# Mutating a minibinder against a mycobacterial isochorismatase

The target was an isochorismatase from Mycobacterium.

Target sequence: MIYNKDRTGLVVIDPYNDFISEGGKVWDRLRGVAEANQCVPHMTQILEAARTAGIRVFYALHHRYRAGDYECWTYIAPRVEPQPGNVVAQEHWCSSGFAITDLDLLLKRHGIHQLIMTGLIAHTCLEATVRYGAELGYEVTVIKDATASYSDKEMYAALEVNIPNYATAVVSTDEIIEALSSPTD

Starting binder sequence: PSAIERMREAAREYLENLDNKEEAAKALKRAIDAMRELIREGARGLSEENLRILEALLQKIRDGEADEESLWRAAYLQQSSLRDYDRAQ

Structure prediction before any mutation:
Amino acid sequence: MIYNKDRTGLVVIDPYNDFISEGGKVWDRLRGVAEANQCVPHMTQILEAARTAGIRVFYALHHRYRAGDYECWTYIAPRVEPQPGNVVAQEHWCSSGFAITDLDLLLKRHGIHQLIMTGLIAHTCLEATVRYGAELGYEVTVIKDATASYSDKEMYAALEVNIPNYATAVVSTDEIIEALSSPTD
Amino acid sequence: PSAIERMREAAREYLENLDNKEEAAKALKRAIDAMRELIREGARGLSEENLRILEALLQKIRDGEADEESLWRAAYLQQSSLRDYDRAQ
């Protein structure tokens, strides 16, 4: 796969302390899968590779329902938080990072046609955002070992049954890093 | 049948027999044997690490130590490996 930096965006979905950090409210449910596939180190590596390659990064975040929901933790896990120049879309209300947000507008304003997607949770917000993006006409690549579900059954359902109907490619972190490290002539 | 056809069929049979651990183990063994053959032949897209994980899961199933999560782990890894193989061609 060839990723033109001017037309490609990295979309990071719901990268919360509650999901991917020890002590998070959901971590114990995700850790079996996330540790097995090294989800969090891979997310960090992908972010570093995208920034080095000049790939613009977009964050799709879930709506915070109450003031106290994340008070004891930074909302976004520090290892994957936005940096200057990254784009943060309006918070989505259910599963898709596109639904009733400005993500599509922001992607279009930056000339983005190809999406590389990482983040949580594979069978909910990631899957819904992949489908929505494909239906909006984006070419979507999903990084299968930079996401997690509560079980391998849910990983199978998301990454081998549902997502392949919409994603242009389902790839590994190593494949993305190699592709982003190769110069385009 | 070719090694990749044998791997694909065995992986399908594994999914069809998740409720029968003896038949699941037989199917997984056939998938592992085909996968090992492909790796030895230099096939791109298949991982020795995933092969080792599948071998360990087969042993768990044979020992009666596999829970539902272990059975699905093997199912997922087989299908994910086949997708990697197909894309590398």

All structures and outcomes described here were computed, and none was measured in an experiment.

## Step 1: Glu69Tyr/Gln79Asn/Arg87Tyr

All three sites lay on the binder's fourth helix. Glu69 touched target Ser151 and Asp152, hydrogen-bonding to the latter's backbone, while Gln79 rested against target Tyr156 and Glu160. Arg87 leaned on target Val171 and formed a salt bridge with Glu175.

Under these mutations, predicted affinity fell steeply, and the starting design remained the template. The variant had no reliable placement on the target, perhaps because both ends of the helix's binding face had changed at once.

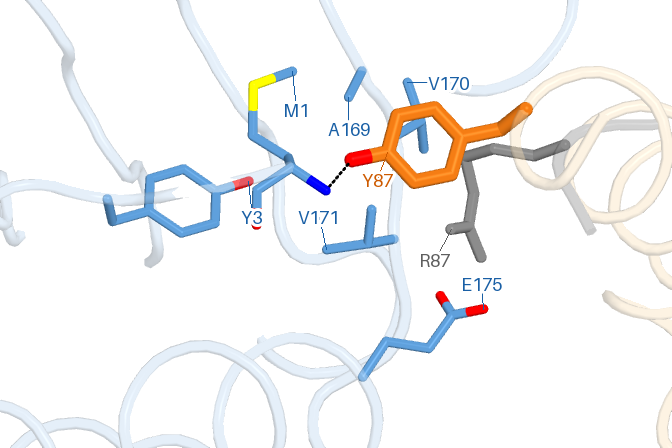
Arg87Tyr near target Val170, Val171 and Glu175, with the old side chain in gray, the new one in orange and target residues in blue. Dashes in these pictures mark polar contacts in a single prediction; the discussion ignores those that don't recur across predictions.

## Step 2: Ile61Leu/Gln79Val

Ile61, in the binder's third helix, made no lasting contact with the target, whereas Gln79 lay against target Tyr156 and Glu160.

Given this pair, the binder was expected to bind far worse, and both mutations were dropped. No dependable pose emerged, leaving no contacts to explain why such modest changes cost so much in this background.

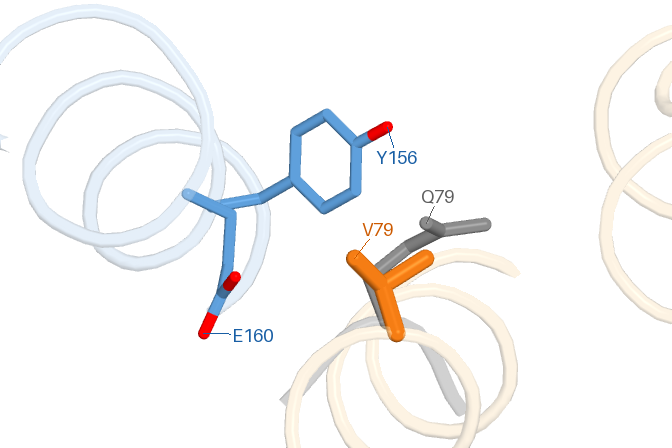
Gln79Val beside target Tyr156 and Glu160.

## Step 3: Gln59Glu/Arg87Ala

Binder Gln59, in the third helix, was clear of the interface. Arg87 contacted target Val171 and paired with Glu175.

This variant was probably a looser binder than the template, which stayed in place. Glu59 made no contact and Ala87 only grazed target Glu175, although the backbone of binder Ser80 gained a hydrogen bond to target Lys144. The likely cost was at position 87, where a methyl group offered the carboxylate no polar partner.

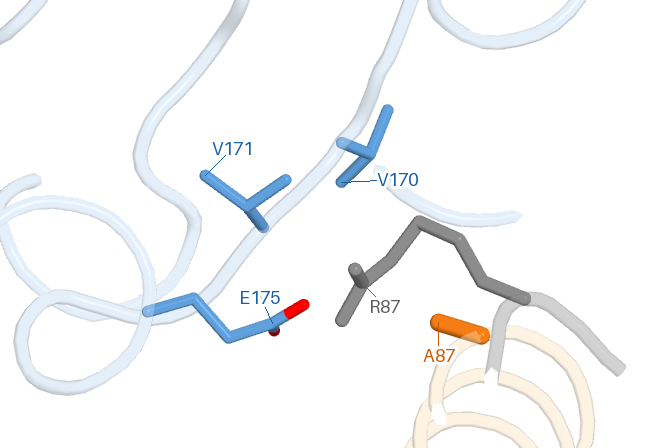
Arg87Ala with target Val170, Val171 and Glu175.

## Step 4: Ile4Val/Leu77Tyr

Neither Ile4, in the binder's first helix, nor Leu77, in its fourth, had a persistent target contact.

The predicted result was an improvement in binding, and this variant became the template. Val4 stayed off the target, but Tyr77 brushed target Ala36 and Asn37. Backbone hydrogen bonds also appeared, from binder Ser80's main chain to target Lys144 and from binder Arg73 to target Gly32's main chain. The longer, hydroxyl-tipped tyrosine plausibly widened the interface, though its effect was not separated from that of Val4.

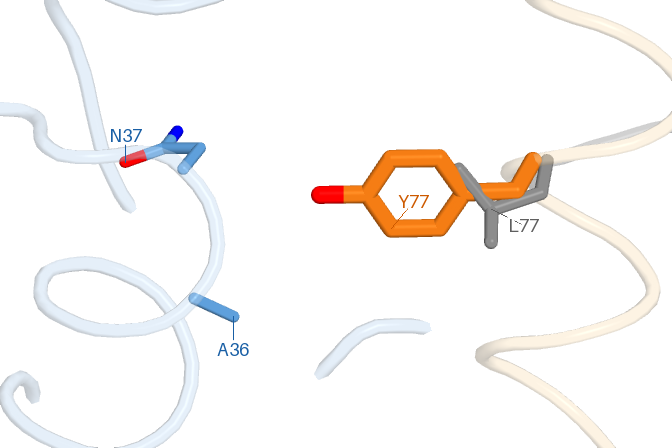
Leu77Tyr next to target Ala36 and Asn37.

## Step 5: Arg73His/Ala75Ser

Binder Arg73 formed a salt bridge with target Asp152 and hydrogen-bonded to the backbone of Gly32. Its neighbor Ala75 just reached target Tyr156.

Comparing predicted binding, the template had a large advantage and was kept. The variant could not be positioned with confidence. Histidine is shorter than arginine and mostly neutral, so it probably could not serve both target partners, although Ser75 may have contributed too.

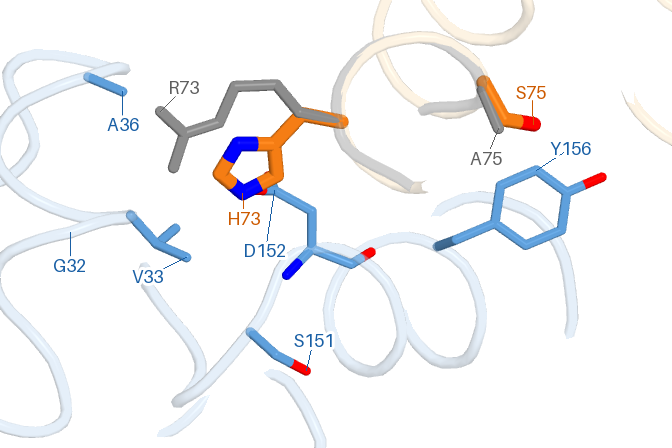
Arg73His/Ala75Ser overlaid on the template's pose, near target Gly32, Asp152 and Tyr156.

## Step 6: Glu69Arg/Arg87Gln

Binder Glu69 held target Ser151 and the Asp152 backbone, despite sitting near that aspartate's negative charge. Arg87 still paired with target Glu175.

With these mutations, computed affinity dropped sharply, and the template stood. Arg69 hydrogen-bonded to the backbone of target Tyr150, and Gln87 to that of Val170, but the original contacts were gone. Reversing the charge beside Asp152 looked attractive electrostatically, yet the new bonds apparently did not make up for those lost.

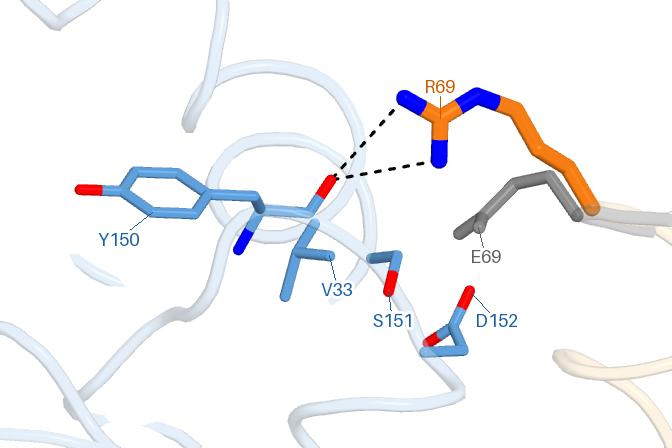
Glu69Arg among target Tyr150, Ser151 and Asp152.

## Step 7: Leu15Thr/Gln79Arg/Arg87Ala

Leu15, from the binder's first helix, joined Gln79 in packing against target Tyr156. Gln79 also touched target Glu160, and Arg87 engaged Val171 and Glu175.

So mutated, the binder was predicted to bind much more weakly and was set aside. Its pose was unresolved. Ala87 had already featured in a losing variant, and a small threonine and a charged arginine may also have made poorer cover for the tyrosine ring.

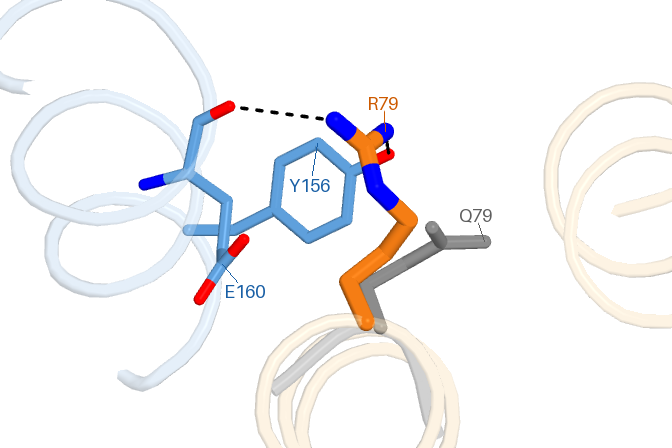
Gln79Arg facing target Tyr156 and Glu160.

## Step 8: Leu15Trp/Trp72Asp/Arg83Ile

Binder Leu15 and Trp72 both contacted target Tyr156, with Trp72 extending over Asp152 and Lys153. Arg83 formed a salt bridge with target Glu160 and lay against Pro164 and Val170.

This combination came out as probably far looser than the template and was discarded. No convincing complex formed in the prediction. Replacing a broad ring with an acid beside target Asp152, while removing Glu160's charged partner, could readily account for that.

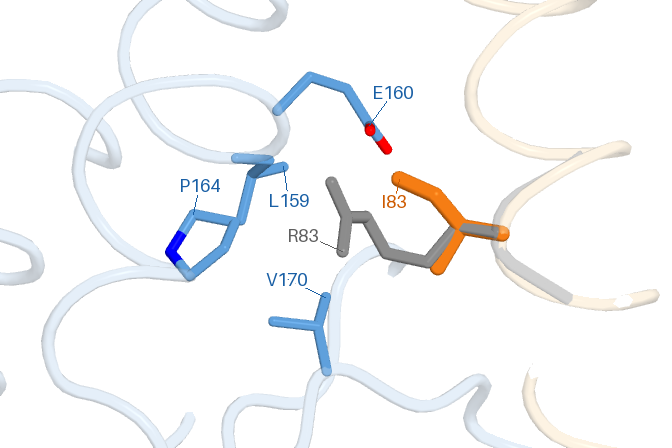
Arg83Ile overlaid on the template's pose, with target Leu159, Glu160, Pro164 and Val170.

## Step 9: Glu69Asn/Arg73His/Arg83Gln

Binder Glu69 bonded to the backbone of target Asp152, while Arg73 and Arg83 formed salt bridges with target Asp152 and Glu160, respectively.

The modelled outcome was a severe decline in binding, so the template was unchanged. The variant's position was uncertain. All three replacements were polar but essentially neutral, which suggested that hydrogen-bonding groups alone might not satisfy this acidic stretch of the target.

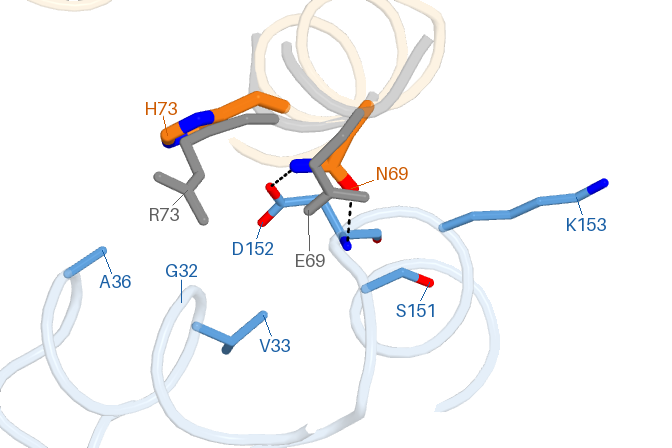
Glu69Asn/Arg73His around target Gly32, Ser151 and Asp152.

## Step 10: Leu15Phe/Glu69Arg/Asp84Asn

Binder Leu15 touched target Tyr156, and Glu69 touched Ser151 and Asp152. Binder Asp84 paired with target Lys144 while lying close to the like-charged Glu175.

Against this variant, the template won by a wide margin in predicted binding and was retained. There was no trustworthy pose to inspect. Asn84 would ease any repulsion from Glu175 but surrender the salt bridge, and Arg69 had now appeared in two heavy losses, though never alone.

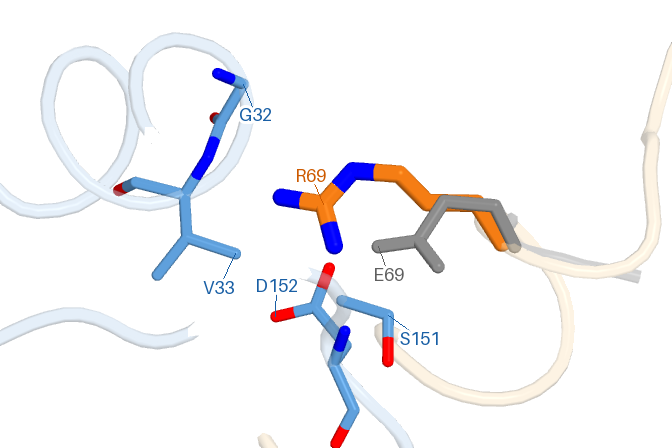
Glu69Arg overlaid on the template's pose, near target Val33, Ser151 and Asp152.

## Step 11: Glu49Asn/Arg87Asn

Glu49, in the binder's third helix, had no regular target partner. Arg87 lay on target Val171 and formed its salt bridge with Glu175.

Under this pair, predicted affinity rose, and the variant became the template. Asn49 remained out of contact, while Asn87 hydrogen-bonded to both the target Val170 backbone and Glu175, also packing against the latter. A positive charge was therefore dispensable here. The short amide seemed to suit both partners, whereas Gln87 had bonded only to the backbone, although Asn49 could share the credit.

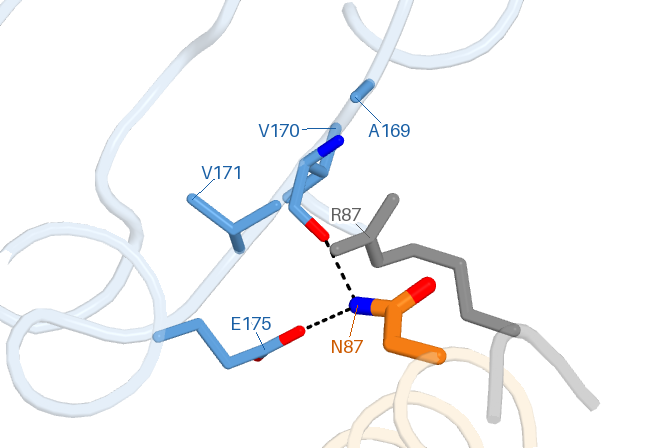
Arg87Asn beside target Val170, Val171 and Glu175.

## Step 12: Gln79Glu/Asp84Phe

Binder Gln79 sat against target Tyr156 and Glu160, and Asp84 supplied the salt bridge to target Lys144.

Given these mutations, the binder was expected to hold the target far less well, and neither was kept. It found no well-defined pose. Glu79 would place a negative charge beside Glu160, and Phe84 would leave Lys144 without its counter-charge, so either could have been responsible.

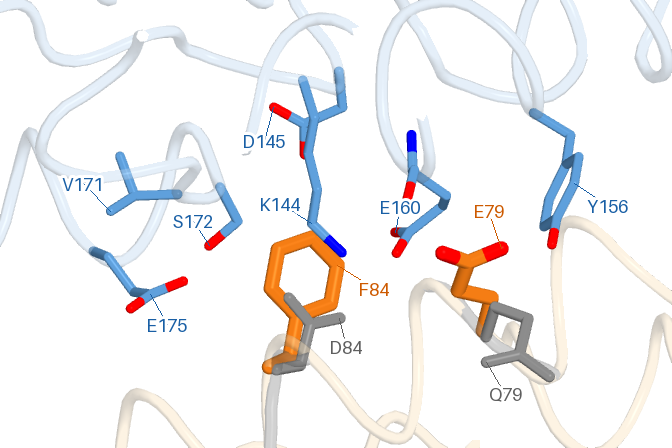
Gln79Glu/Asp84Phe overlaid on the template's pose, with target Lys144, Tyr156, Glu160 and Glu175.

## Step 13: Leu15Met/Glu68Ile/Arg73His

Binder Leu15 contacted target Tyr156, and Glu68, in the fourth helix, skimmed target Lys153. Arg73 linked target Gly32 and Asp152.

This variant was probably much weaker than the template, which carried on. Met15 preserved the Tyr156 contact and binder Ala75 moved against that ring, but Ile68 left the target. His73 hydrogen-bonded to Asp152 without the salt bridge or the Gly32 bond, and binder Glu69 lost its hold on target Ser151 and the Asp152 backbone. That end of the helix seemed to loosen, consistent with the earlier His73 losses.

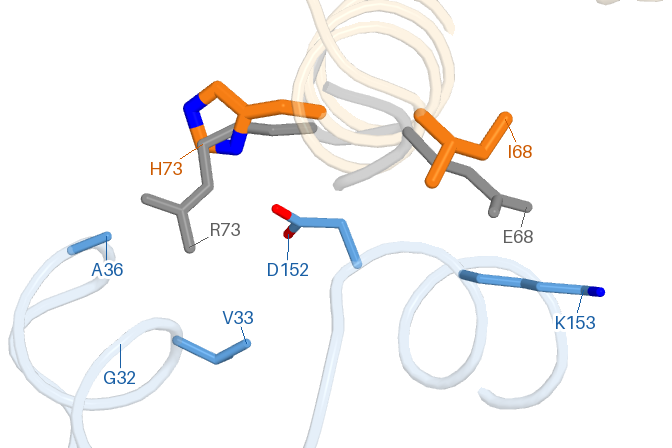
Glu68Ile/Arg73His near target Gly32, Asp152 and Lys153.

## Step 14: Tyr76Leu/Ser80Asn

Binder Tyr76 occupied the middle of the interface, against target Met155, Tyr156, Leu159 and Glu160. Ser80 hydrogen-bonded to target Lys144 through both side chain and backbone.

The computed outcome was a decline in binding, and the pair was dropped. Leu76 kept Met155 and Tyr156 but no longer reached Leu159 or Glu160, and Asn80 made only glancing contact with Lys144 and Glu160. Binder Ala75 and Arg83 gained packing on target Tyr156 and Lys144, respectively, apparently too little to offset the smaller footprint and missing hydrogen bonds.

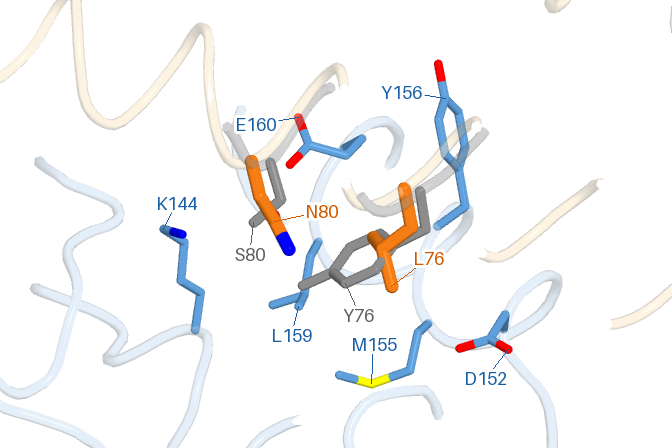
Tyr76Leu/Ser80Asn with target Lys144, Met155, Tyr156, Leu159 and Glu160.

## Step 15: Trp72Tyr/Ser80Arg

Binder Trp72 covered target Asp152, Lys153 and Tyr156, while Ser80 bonded to target Lys144.

In predicted binding, the advantage went overwhelmingly to the template, which was kept. The variant lacked a credible pose. Tyrosine offers less surface than tryptophan, and Arg80 would bring bulk and positive charge up against Lys144, but the two effects could not be separated.

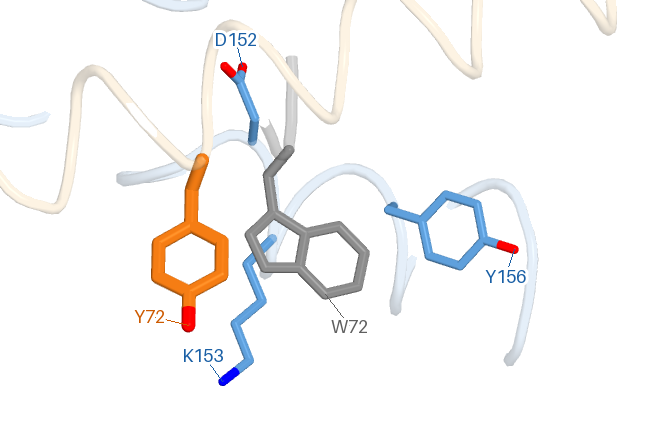
Trp72Tyr beside target Asp152, Lys153 and Tyr156.

## Step 16: Ala34Gly/Ile61Leu/Gln79Val

Ala34 and Ile61, in the binder's second and third helices, were both away from the interface. Gln79 contacted target Tyr156 and Glu160.

Under these mutations, modelled affinity increased, and the variant took over as template. Gly34 and Leu61 stayed off the target, and Val79 kept the same partners as glutamine, perhaps offering the tyrosine ring a compact nonpolar surface. Ile61Leu/Gln79Val had fared very badly in step 2, so the reversal presumably depended on Gly34 or on the mutations adopted in between. The contacts did not explain it.

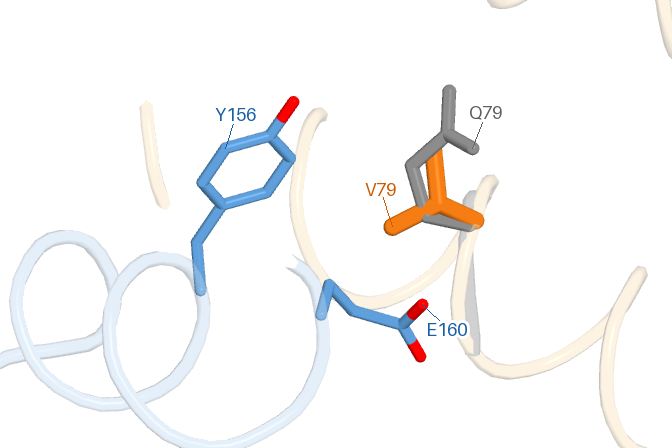
Gln79Val against target Tyr156 and Glu160.

## Step 17: Trp72Val/Arg83Trp/Asn87Leu

Binder Trp72 lay over target Asp152, Lys153 and Tyr156. Arg83 paired with target Glu160 and touched Val170, and Asn87 hydrogen-bonded to target Val170's backbone and Glu175.

With these replacements, the binder was predicted to bind far worse, and the template stayed. No reliable pose remained, probably because a large packing surface was removed along with the polar partners of both target glutamates.

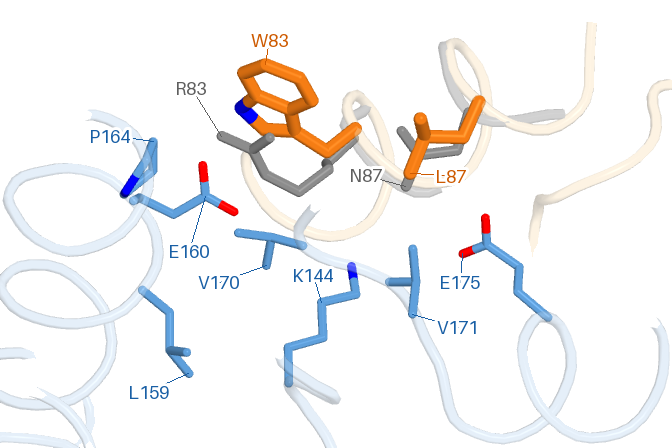
Arg83Trp/Asn87Leu overlaid on the template's pose, near target Glu160, Val170 and Glu175.

## The final design and what the target wants

The best design came from step 16 and carried Ile4Val/Ala34Gly/Glu49Asn/Ile61Leu/Leu77Tyr/Gln79Val/Arg87Asn. It was predicted to bind far better than the start, through a confidently modelled interface.

Final binder sequence: PSAVERMREAAREYLENLDNKEEAAKALKRAIDGMRELIREGARGLSENNLRILEALLQKLRDGEADEESLWRAAYYQVSSLRDYDNAQ

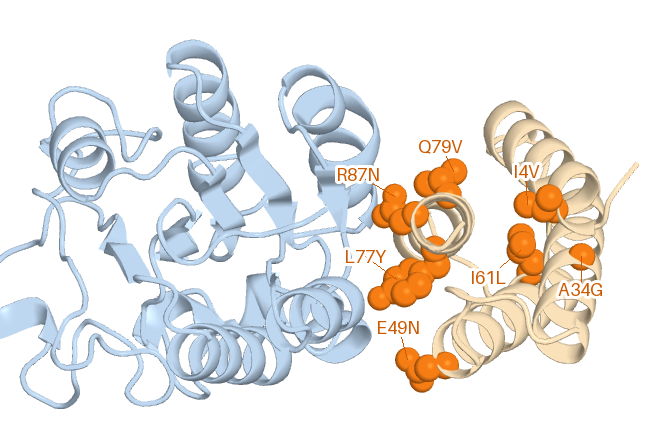
The final complex, with the target in pale blue, the binder in pale orange and side chains that differ from the start as orange spheres.

The predictions favored an interface carried by the binder's fourth helix, with a nonpolar center and polar anchors on either side. At the center, large aromatics, Trp72 and Tyr76, covered the target helix bearing Tyr156, helped by Leu15 and, in the final background, Val79. At the edge, Tyr77 ended up hydrogen-bonded to the backbone of target Ala36.

Around that center, the predictions favored arginines at binder positions 73 and 83 for target Asp152 and Glu160, and a small serine at 80 with an aspartate at 84 for target Lys144. Binder Glu69 gripped the target Asp152 backbone at one end, and the short amide of Asn87 joined target Val170 and Glu175 at the other.

The changes to avoid, on these predictions, were shrinking the aromatics, neutralizing Arg73 or Arg83, enlarging Ser80, putting a charge at 79 or making 87 nonpolar. Replacing Glu69 or Asp84 also accompanied losses every time, despite the like charges nearby. Because every mutation was tested in company, these preferences remain inferences, and they may shift with the rest of the binder's sequence.